Antibody recognition of a regulator of ribonuclease activity B domain

A tyrosine in a loop near the C-terminus is the landmark of this site on the regulator of ribonuclease activity B domain-containing protein from Pseudomonadota. The site also takes in strands bearing aromatic and acidic side chains, an acidic loop and part of a helix.

Target sequence: MIIDEKSTSDVLKQYQELGFDLTKPMIIEFFIGGSQKNLQSIESQLISYRQDFQISIEQDEFGEMWTCYCSVNIVPSLENILAIETTLFGIAQKNDCNYEGFGSYGN

Starting antibody Fv: VH: QVQLVQSGAEVKKPGASVKVSCKAFGYTDRYYRIHWVRQAPGQGLEWVGWIDINDGDTNYAQKFQGRVTMTRDTSISTAYMELSRLRSDDTAVYYCARDDLPYLALSIWGQGTMVTVSS VL: DIQMTQSPSSVSASVGDRVTIACRASESISNFLNWYQQRPGKAPQLLIYAASNLRSGVPSRFSGSGSGTDFTLTINSLQPEDFATYYCQQMNYGTVTFGGGTKLEIK

Co-folded model of the target and the binder:
Amino acid sequence: MIIDEKSTSDVLKQYQELGFDLTKPMIIEFFIGGSQKNLQSIESQLISYRQDFQISIEQDEFGEMWTCYCSVNIVPSLENILAIETTLFGIAQKNDCNYEGFGSYGN
Amino acid sequence: QVQLVQSGAEVKKPGASVKVSCKAFGYTDRYYRIHWVRQAPGQGLEWVGWIDINDGDTNYAQKFQGRVTMTRDTSISTAYMELSRLRSDDTAVYYCARDDLPYLALSIWGQGTMVTVSS
Amino acid sequence: DIQMTQSPSSVSASVGDRVTIACRASESISNFLNWYQQRPGKAPQLLIYAASNLRSGVPSRFSGSGSGTDFTLTINSLQPEDFATYYCQQMNYGTVTFGGGTKLEIK
Repeated sequence: MIIDEKSTSDVLKQYQELGFDLTKPMIIEFFIGGSQKNLQSIESQLISYRQDFQISIEQDEFGEMWTCYCSVNIVPSLENILAIETTLFGIAQKNDCNYEGFGSYGN
Repeated sequence: QVQLVQSGAEVKKPGASVKVSCKAFGYTDRYYRIHWVRQAPGQGLEWVGWIDINDGDTNYAQKFQGRVTMTRDTSISTAYMELSRLRSDDTAVYYCARDDLPYLALSIWGQGTMVTVSS
Repeated sequence: DIQMTQSPSSVSASVGDRVTIACRASESISNFLNWYQQRPGKAPQLLIYAASNLRSGVPSRFSGSGSGTDFTLTINSLQPEDFATYYCQQMNYGTVTFGGGTKLEIK
């Protein structure tokens, strides 16, 4: 996955169509895939990048894949989201992990 | 790995209430929703509603408005569904299921709880 | 509420057959369409999410297609373990609607 400004902008447009208020903070969850070992090895780096991240690492329901969820309460401007995506992509790529995007249930 | 384990079968009389629990294992402080889905004997799947584990917000199917209450206790990773004023056509297996981002799908299901309402 | 119409309600087929199951939404749901398999006496299991994405661990003989209102689940080269009931489901952050189900019986 490569960080694509249009793709991120399209997701935020979809949020507006769903009735989310993008002028106010909401919980945004960012996803990084990888092995348990590799995801655990970047956890401290993720916290150092943003001390307001809530980090959870879970094995999928089949026991095959692991995902790191980085959650933050933030005003979801395109600028704010792209900055985080770019940083997480870089951290993931350097550590044999894959940045997999973001999601939200809104506010 | 995350698992959902539900409370045991219940037998109720018409007019009573039932409260089914759904405990999550493989703990996480993630933001997710627990859905409740029921299935009457020999019938299809019917959505009852969801509860957001983070803030306790709920959304119920119109059919169940006024009779269903969904709650959660985050200290024990448990969601609850209470259905009141039971009638015989409420007899069903009640499933809880976890809704995950980014899938927006019911990716993890409990084993089901049989609720029998006999007159 | 969005209605989901699933057809056929049942199908009888032989091992090795190709089976196609249709699902129609009463209004456009974009690609917010999931497919589940339920074996007798078991909880449903997610097969396909976002119309066409196979869940990890699902055999490649399963495929999903469609967007908008018309969706299909295809099973290529039916196996004995595919004997189950299949449900489509729309899910859009708000409400959830299941199709009526398609019972796949082996001849």

Antibody residues carry the prefix H: or L: for the heavy or light chain and are numbered sequentially along each; unprefixed residues belong to the target. All structures and effects described here are model predictions, untested by experiment.

At the start, H:Arg33, H:Asp99 and H:Leu101 gather around the landmark, Tyr105. H:Arg30 pairs with Glu29 and Glu58, H:Arg98 with Glu58, and L:Arg55 with Glu61. Each step modifies the baseline, the best design so far, and is judged against it.

1. H:p.Arg33Phe + L:p.Ser56Ile is predicted to weaken binding greatly. In the baseline, H:Arg33 rests against Tyr105, while L:Ser56 only grazes Asp60, Phe62 and Met65. Both replacements are hydrophobic, but the variant cannot be placed reliably on the target, so contacts cannot show which does the damage. Neither is kept.

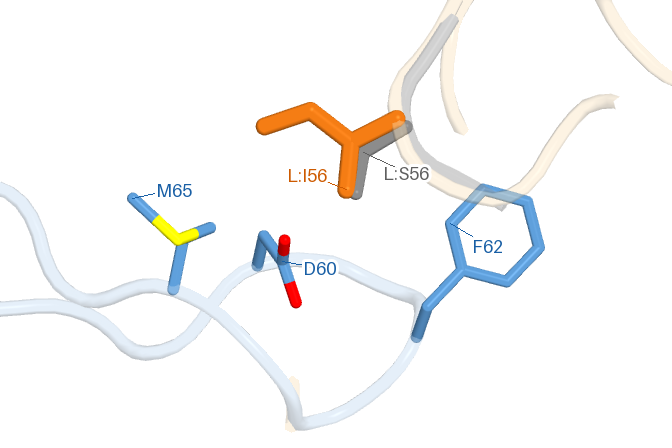
L:p.Ser56Ile overlaid on the earlier pose, with the old side chain gray, the new one orange, and target Asp60, Phe62 and Met65 blue. Only one of the repeated predictions is pictured each time, with dashes for its possible hydrogen bonds; only those that persist from model to model count as bonds in the text.

2. L:p.Phe32Tyr is computed to be about neutral. The CDR-L1 phenylalanine lies against Gln14 in the target helix; tyrosine hydrogen-bonds to it instead, and L:Ser56 gains a hydrogen bond to Asp60. Such bonds may do little more than replace those made with water. The baseline stands.

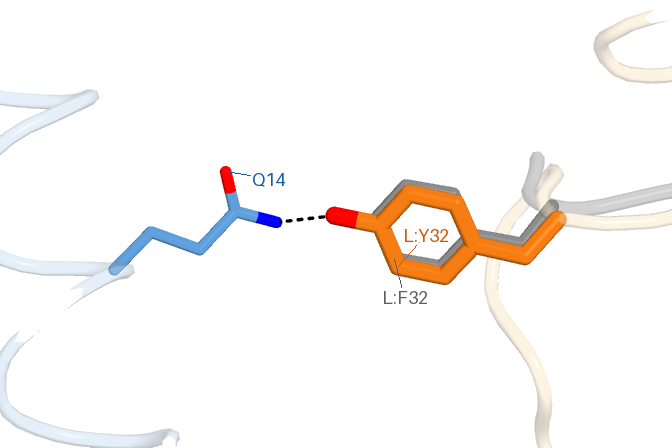
L:p.Phe32Tyr beside target Gln14.

3. H:p.Asp29Asn + H:p.Asp99Thr + H:p.Pro102Trp underperforms severely in silico. The original residues supply, respectively, a backbone hydrogen bond to Gln54, hydrogen bonds and packing with Tyr105, and contact with Phe31. No dependable binding arrangement emerges for the variant, leaving the individual effects unresolved, and it is dropped.

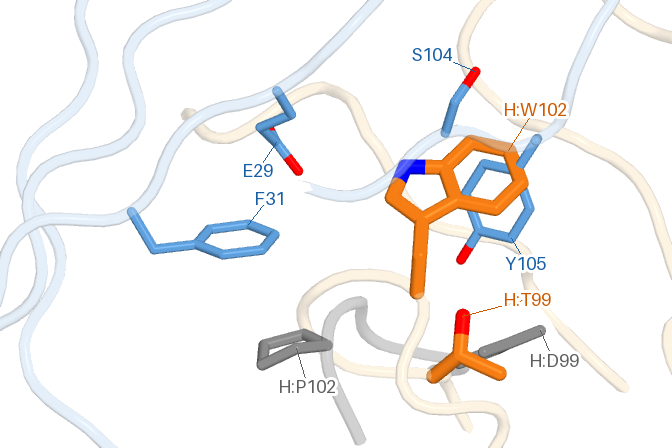
H:p.Pro102Trp and H:p.Asp99Thr overlaid on the earlier pose, with target Glu29, Phe31, Ser104 and Tyr105.

4. With H:p.Tyr103Arg + L:p.Tyr93Arg, the antibody is expected to be a stronger binder. H:Tyr103 in CDR-H3 has no lasting target contact, whereas arginine lies against Phe31 and hydrogen-bonds to Tyr69. In CDR-L3, either residue touches Leu18. Nearby, H:Asp100 gains a hydrogen bond to Tyr69, and a backbone bond to Tyr105 passes from H:Asp99 to H:Arg33. The contacts suggest a role for H:Arg103, although this step does not isolate it. Both substitutions enter the baseline.

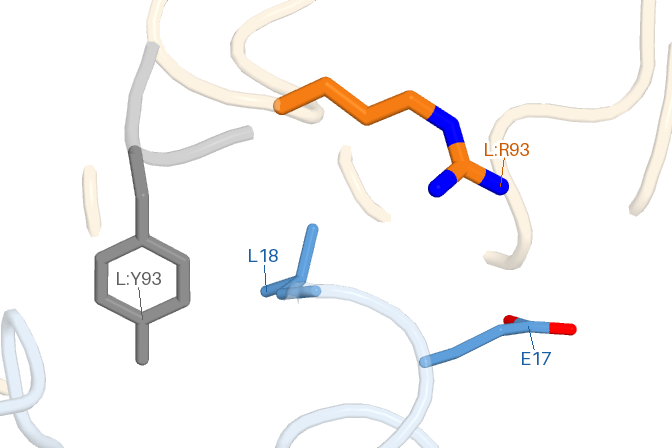
L:p.Tyr93Arg near target Glu17 and Leu18, with the earlier antibody overlaid on the variant's pose.

5. For H:p.Asp99Tyr + H:p.Leu104Ile + L:p.Arg55Tyr, the predicted effect is strongly negative. H:Asp99 and H:Leu104 both contact Tyr105 in the baseline, where L:Arg55 forms a salt bridge with Asp60. Crowding at Tyr105 or loss of the charge pair could be responsible, but the variant yields no trustworthy complex to inspect. The baseline is unchanged.

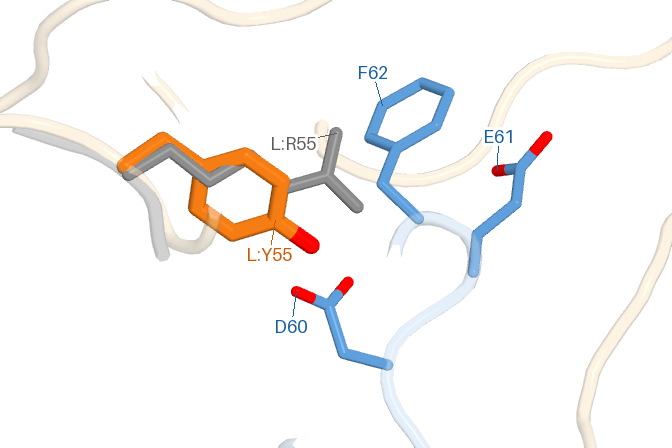
L:p.Arg55Tyr overlaid on the earlier pose, beside target Asp60, Glu61 and Phe62.

6. H:p.Tyr31Pro + H:p.Leu101Pro + L:p.Arg93Tyr outperforms the baseline by a wide margin in silico. H:Pro31 in CDR-H1 touches Glu29 and Tyr105, replacing tyrosine's contacts with Ile27 and Ser71. H:Pro101 gives up Glu29 but retains Gly103, Ser104 and Tyr105, and the restored L:Tyr93 meets Leu18 and Phe20. Further contacts form along the interface edge: H:Val2 pairs backbone to backbone with Gln59 and touches Asp60, while H:Thr28 gains a backbone hydrogen bond to Glu58. The prolines may stiffen their loops in a suitable shape, though no single substitution can be credited. All three are carried forward.

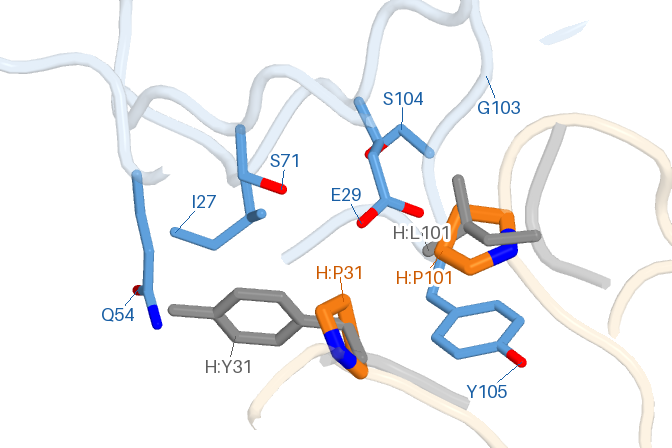
H:p.Leu101Pro and H:p.Tyr31Pro among target Ile27, Glu29, Ser71, Gly103, Ser104 and Tyr105.

7. H:p.Arg103Glu is computed to be highly unfavorable. By now the arginine lies on Phe31, forms a salt bridge with Glu61 and hydrogen-bonds to Thr67 and Tyr69. Glutamate retains only Phe31, and the bridge from H:Arg98 to Asp60 also disappears. A negative charge is probably ill suited to such acidic surroundings, and arginine stays.

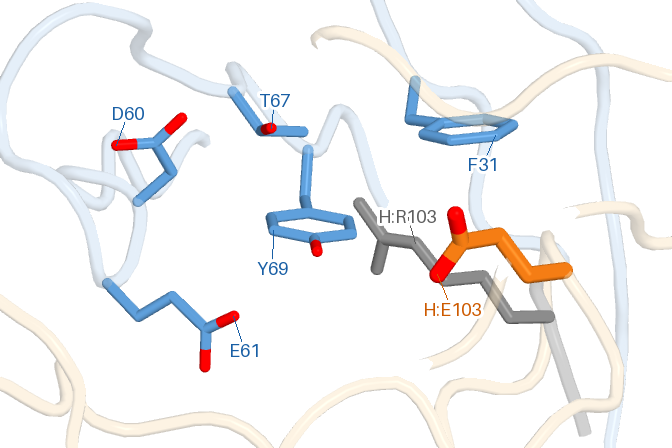
H:p.Arg103Glu with target Phe31, Asp60, Glu61, Thr67 and Tyr69.

8. H:p.Ile108Lys is expected to give a much weaker binder. Isoleucine, at the end of CDR-H3, sits against Asp60. Lysine touches Asp60 and Glu61 and hydrogen-bonds to the Gln59 backbone, but forms no salt bridge, and the edge contacts of H:Val2 and H:Thr28 are lost. It may compete with H:Val2 for Gln59, offsetting any benefit of its charge. It is not retained.

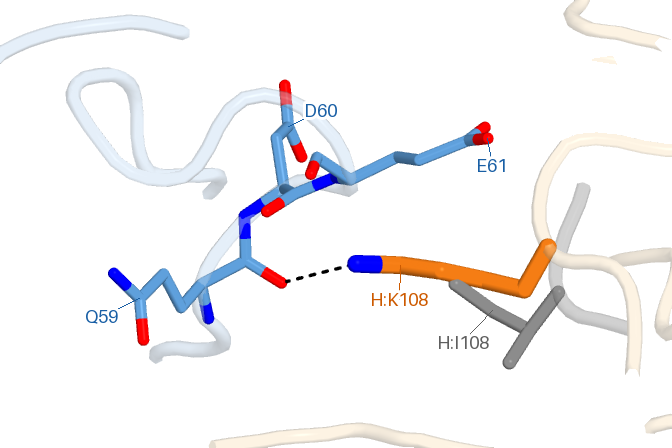
H:p.Ile108Lys beside target Gln59, Asp60 and Glu61.

9. H:p.Pro102His + L:p.Ser30Thr has a large negative predicted effect. H:Pro102 nestles against Glu29, Phe31 and Tyr69 on the strands. Histidine keeps Phe31 but trades the others for Gly101 and a hydrogen bond to the Phe102 backbone. L:Thr30 loses serine's faint contact with Gln14 and Glu17, and the edge contacts vanish. The more central proline replacement is the likelier cause, though untested alone. The pair is set aside.

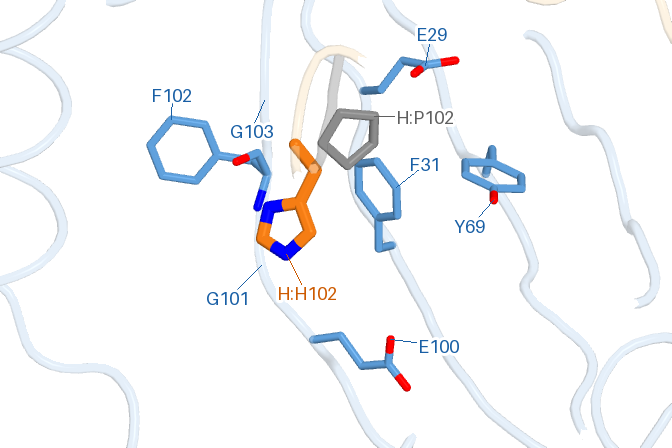
H:p.Pro102His with target Glu29, Phe31, Tyr69, Gly101 and Phe102.

10. H:p.Pro102Trp + L:p.Phe32Tyr + L:p.Met91Tyr is predicted to weaken binding sharply. Tryptophan contacts Phe31 and hydrogen-bonds to Tyr69 but loses Glu29. L:Tyr32 merely brushes Gln14 and Leu18, where phenylalanine packs, and L:Tyr91 just reaches Tyr105 from a position previously without steady contact. The edge contacts are lost again, suggesting that the added bulk alters how the antibody sits. The baseline holds.

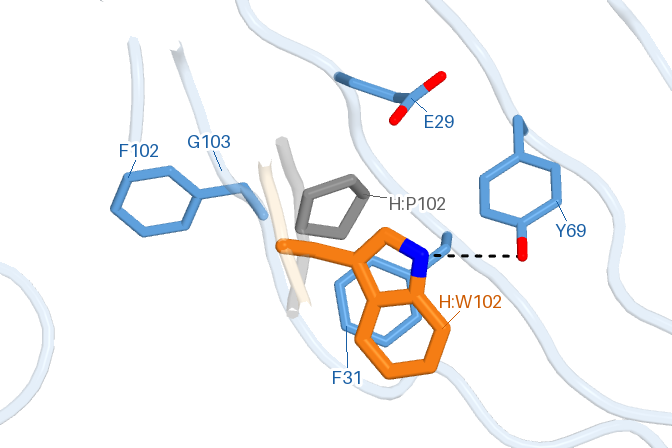
H:p.Pro102Trp with target Glu29, Phe31, Tyr69, Phe102 and Gly103.

11. H:p.Arg98Asn underperforms heavily in silico. This CDR-H3 arginine bridges both Glu58 and Asp60, linking the antibody to a strand and the adjoining loop. The variant has no reliably modelled placement, but a short, neutral asparagine presumably lacks both the reach and the charge to serve these carboxylates. Arginine is kept.

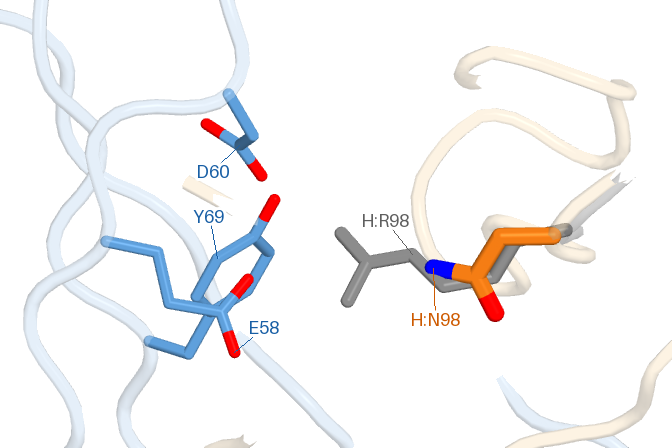
H:p.Arg98Asn overlaid on the earlier pose, with target Glu58, Asp60 and Tyr69.

12. H:p.Asp29Asn, now alone, is computed to be very unfavorable. The backbone hydrogen bond from this CDR-H1 position to Gln54 disappears, the antibody shifts, and the edge contacts break. Since asparagine has the same backbone and nearly the same size, the contacts do not explain why it causes this movement. Aspartate, which may help shape the loop, remains.

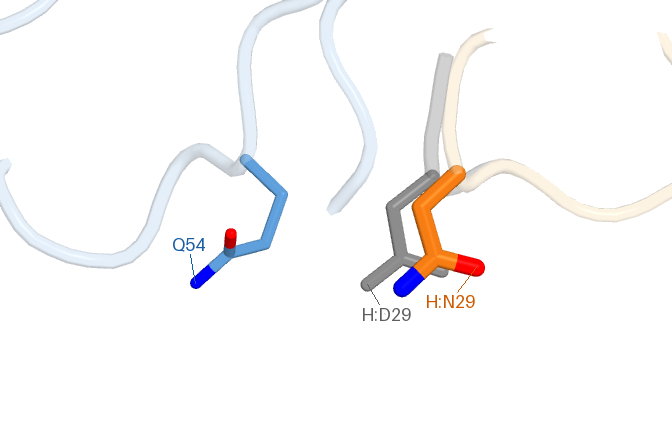
H:p.Asp29Asn beside target Gln54.

13. The variant H:p.Tyr27Asn + H:p.Pro102Tyr + L:p.Arg55Tyr is expected to be a far weaker binder. H:Asn27 hydrogen-bonds to Ser56 and the Ile57 backbone, where tyrosine only skims Glu58. H:Tyr102 keeps Phe31 but leaves Glu29 and Tyr69 for Glu100, Gly101 and Phe102. L:Tyr55 scarcely reaches Glu61, surrendering arginine's hold on the acidic loop, and the edge contacts go too. The new hydrogen bonds apparently cannot repay these losses, and nothing is carried forward.

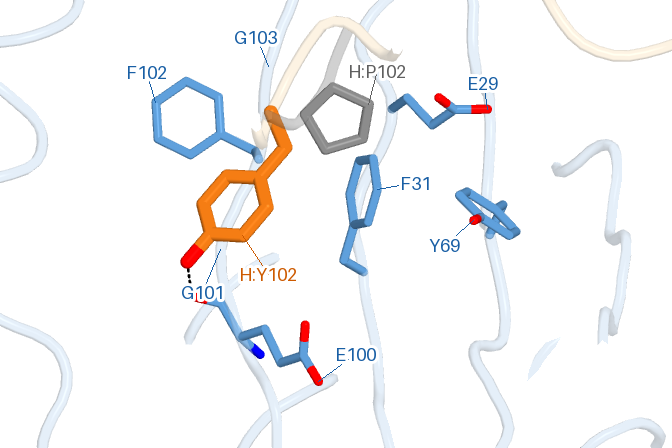
H:p.Pro102Tyr with target Glu29, Phe31, Tyr69, Glu100, Gly101 and Phe102.

14. H:p.Arg103Lys is predicted to weaken binding. Lysine still lies on Phe31 but loses the Glu61 salt bridge and the hydrogen bonds to Thr67 and Tyr69, although L:Tyr49 gains one to Glu100. The penalty is smaller than with glutamate, suggesting that positive charge helps while arginine's broad guanidinium group engages more partners. The baseline keeps arginine.

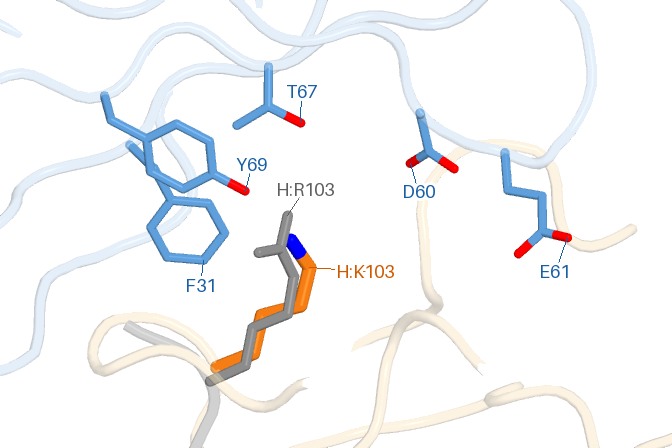
H:p.Arg103Lys with target Phe31, Asp60, Glu61, Thr67 and Tyr69.

15. For H:p.Pro101Ile, the predicted effect is large and negative. Isoleucine retains Ser104 and Tyr105 but exchanges Gly103 for Glu29. Salt bridges appear from H:Arg103 to Glu100 and from L:Arg55 to Asp60, yet the edge contacts are lost. Proline's constrained backbone probably matters more here than a larger hydrophobic surface, consistent with its replacement of leucine in step 6. Proline stays.

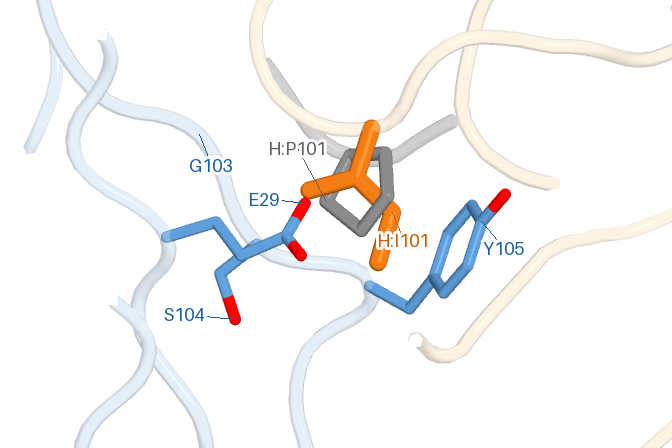
H:p.Pro101Ile with target Glu29, Gly103, Ser104 and Tyr105.

16. H:p.Pro31Ile is predicted to strengthen binding. The side chain keeps Tyr105 and exchanges Glu29 for Ile27, while H:Arg30 regains contact with Ser56. Isoleucine thus touches both Ile27 and Tyr105, whereas tyrosine and proline each reach only one of them. This better hydrophobic fit plausibly explains the gain, and the variant becomes the baseline.

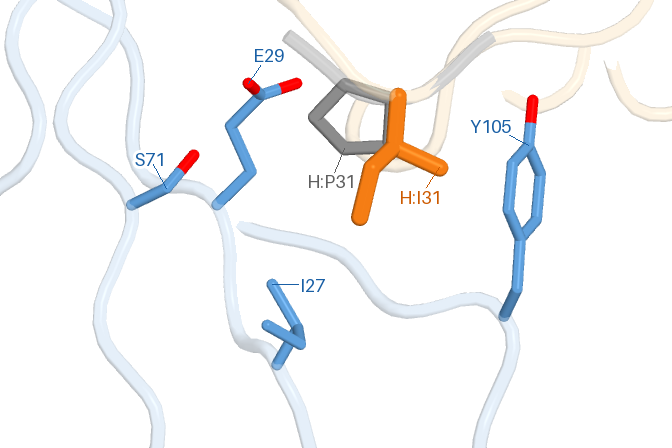
H:p.Pro31Ile with target Ile27, Glu29, Ser71 and Tyr105.

17. L:p.Arg55Ile is computed to be unfavorable. Isoleucine preserves the CDR-L2 contact with Phe62 but cannot reproduce the Glu61 salt bridge or the hydrogen bond to the Asp60 backbone. H:Val2 also releases Gln59 and Asp60, and H:Arg98 loses its Asp60 bridge. Nonpolar contact alone seems insufficient at this loop, so arginine remains.

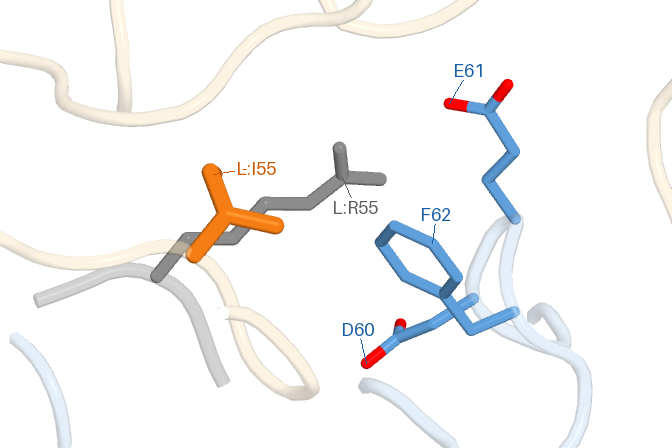
L:p.Arg55Ile beside target Asp60, Glu61 and Phe62.

18. H:p.Arg33Lys greatly underperforms in silico. Lysine preserves both the packing and the backbone hydrogen bond with Tyr105, so local contacts do not explain the result. Farther away, Asp60 loses H:Val2 and H:Arg98 and pairs with L:Arg55, hinting at an indirect rearrangement. The substitution is not adopted.

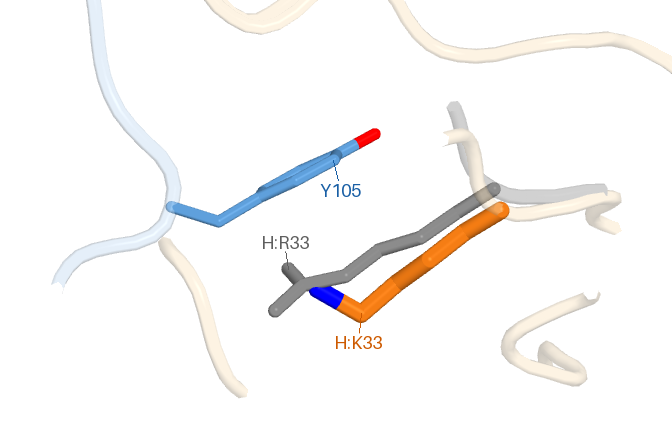
H:p.Arg33Lys beside target Tyr105.

The best design overall comes from step 16. It differs from the start by H:p.Tyr31Ile + H:p.Leu101Pro + H:p.Tyr103Arg and is expected to be a much stronger binder.

Final antibody Fv: VH: QVQLVQSGAEVKKPGASVKVSCKAFGYTDRIYRIHWVRQAPGQGLEWVGWIDINDGDTNYAQKFQGRVTMTRDTSISTAYMELSRLRSDDTAVYYCARDDPPRLALSIWGQGTMVTVSS VL: DIQMTQSPSSVSASVGDRVTIACRASESISNFLNWYQQRPGKAPQLLIYAASNLRSGVPSRFSGSGSGTDFTLTINSLQPEDFATYYCQQMNYGTVTFGGGTKLEIK

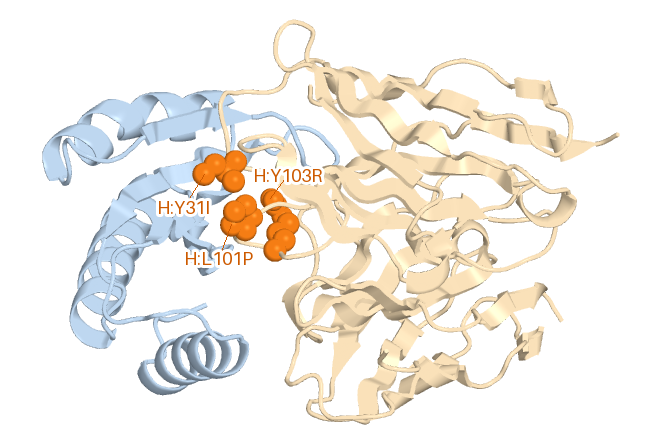
The whole final complex, with the target pale blue, the antibody pale orange and side chains that differ from the start as orange spheres.

The predictions favor a binder that meets this target's acidic residues with well-placed arginines: H:Arg98 at Glu58 and Asp60, H:Arg103 at Phe31, Glu61 and Tyr69, and L:Arg55 along Asp60 to Phe62. H:Arg30 also forms salt bridges, though it is never varied. Around Tyr105, they favor a branched hydrophobic residue at H:31, arginine at H:33 and proline at H:101. Aspartate is preferred at H:29, while support for H:Asp99 and a compact H:Pro102 comes only from combined substitutions.

The predictions argue against removing or reversing the tested positive charges, treating lysine as equivalent to arginine, placing lysine at H:108 and, less certainly, putting aromatic rings at H:102. Many unfavorable variants gain local contacts while losing the backbone hydrogen bonds of H:Val2 and H:Thr28 to Gln59 and Glu58, so the favored side chains are those that fit their own site while leaving that edge in place.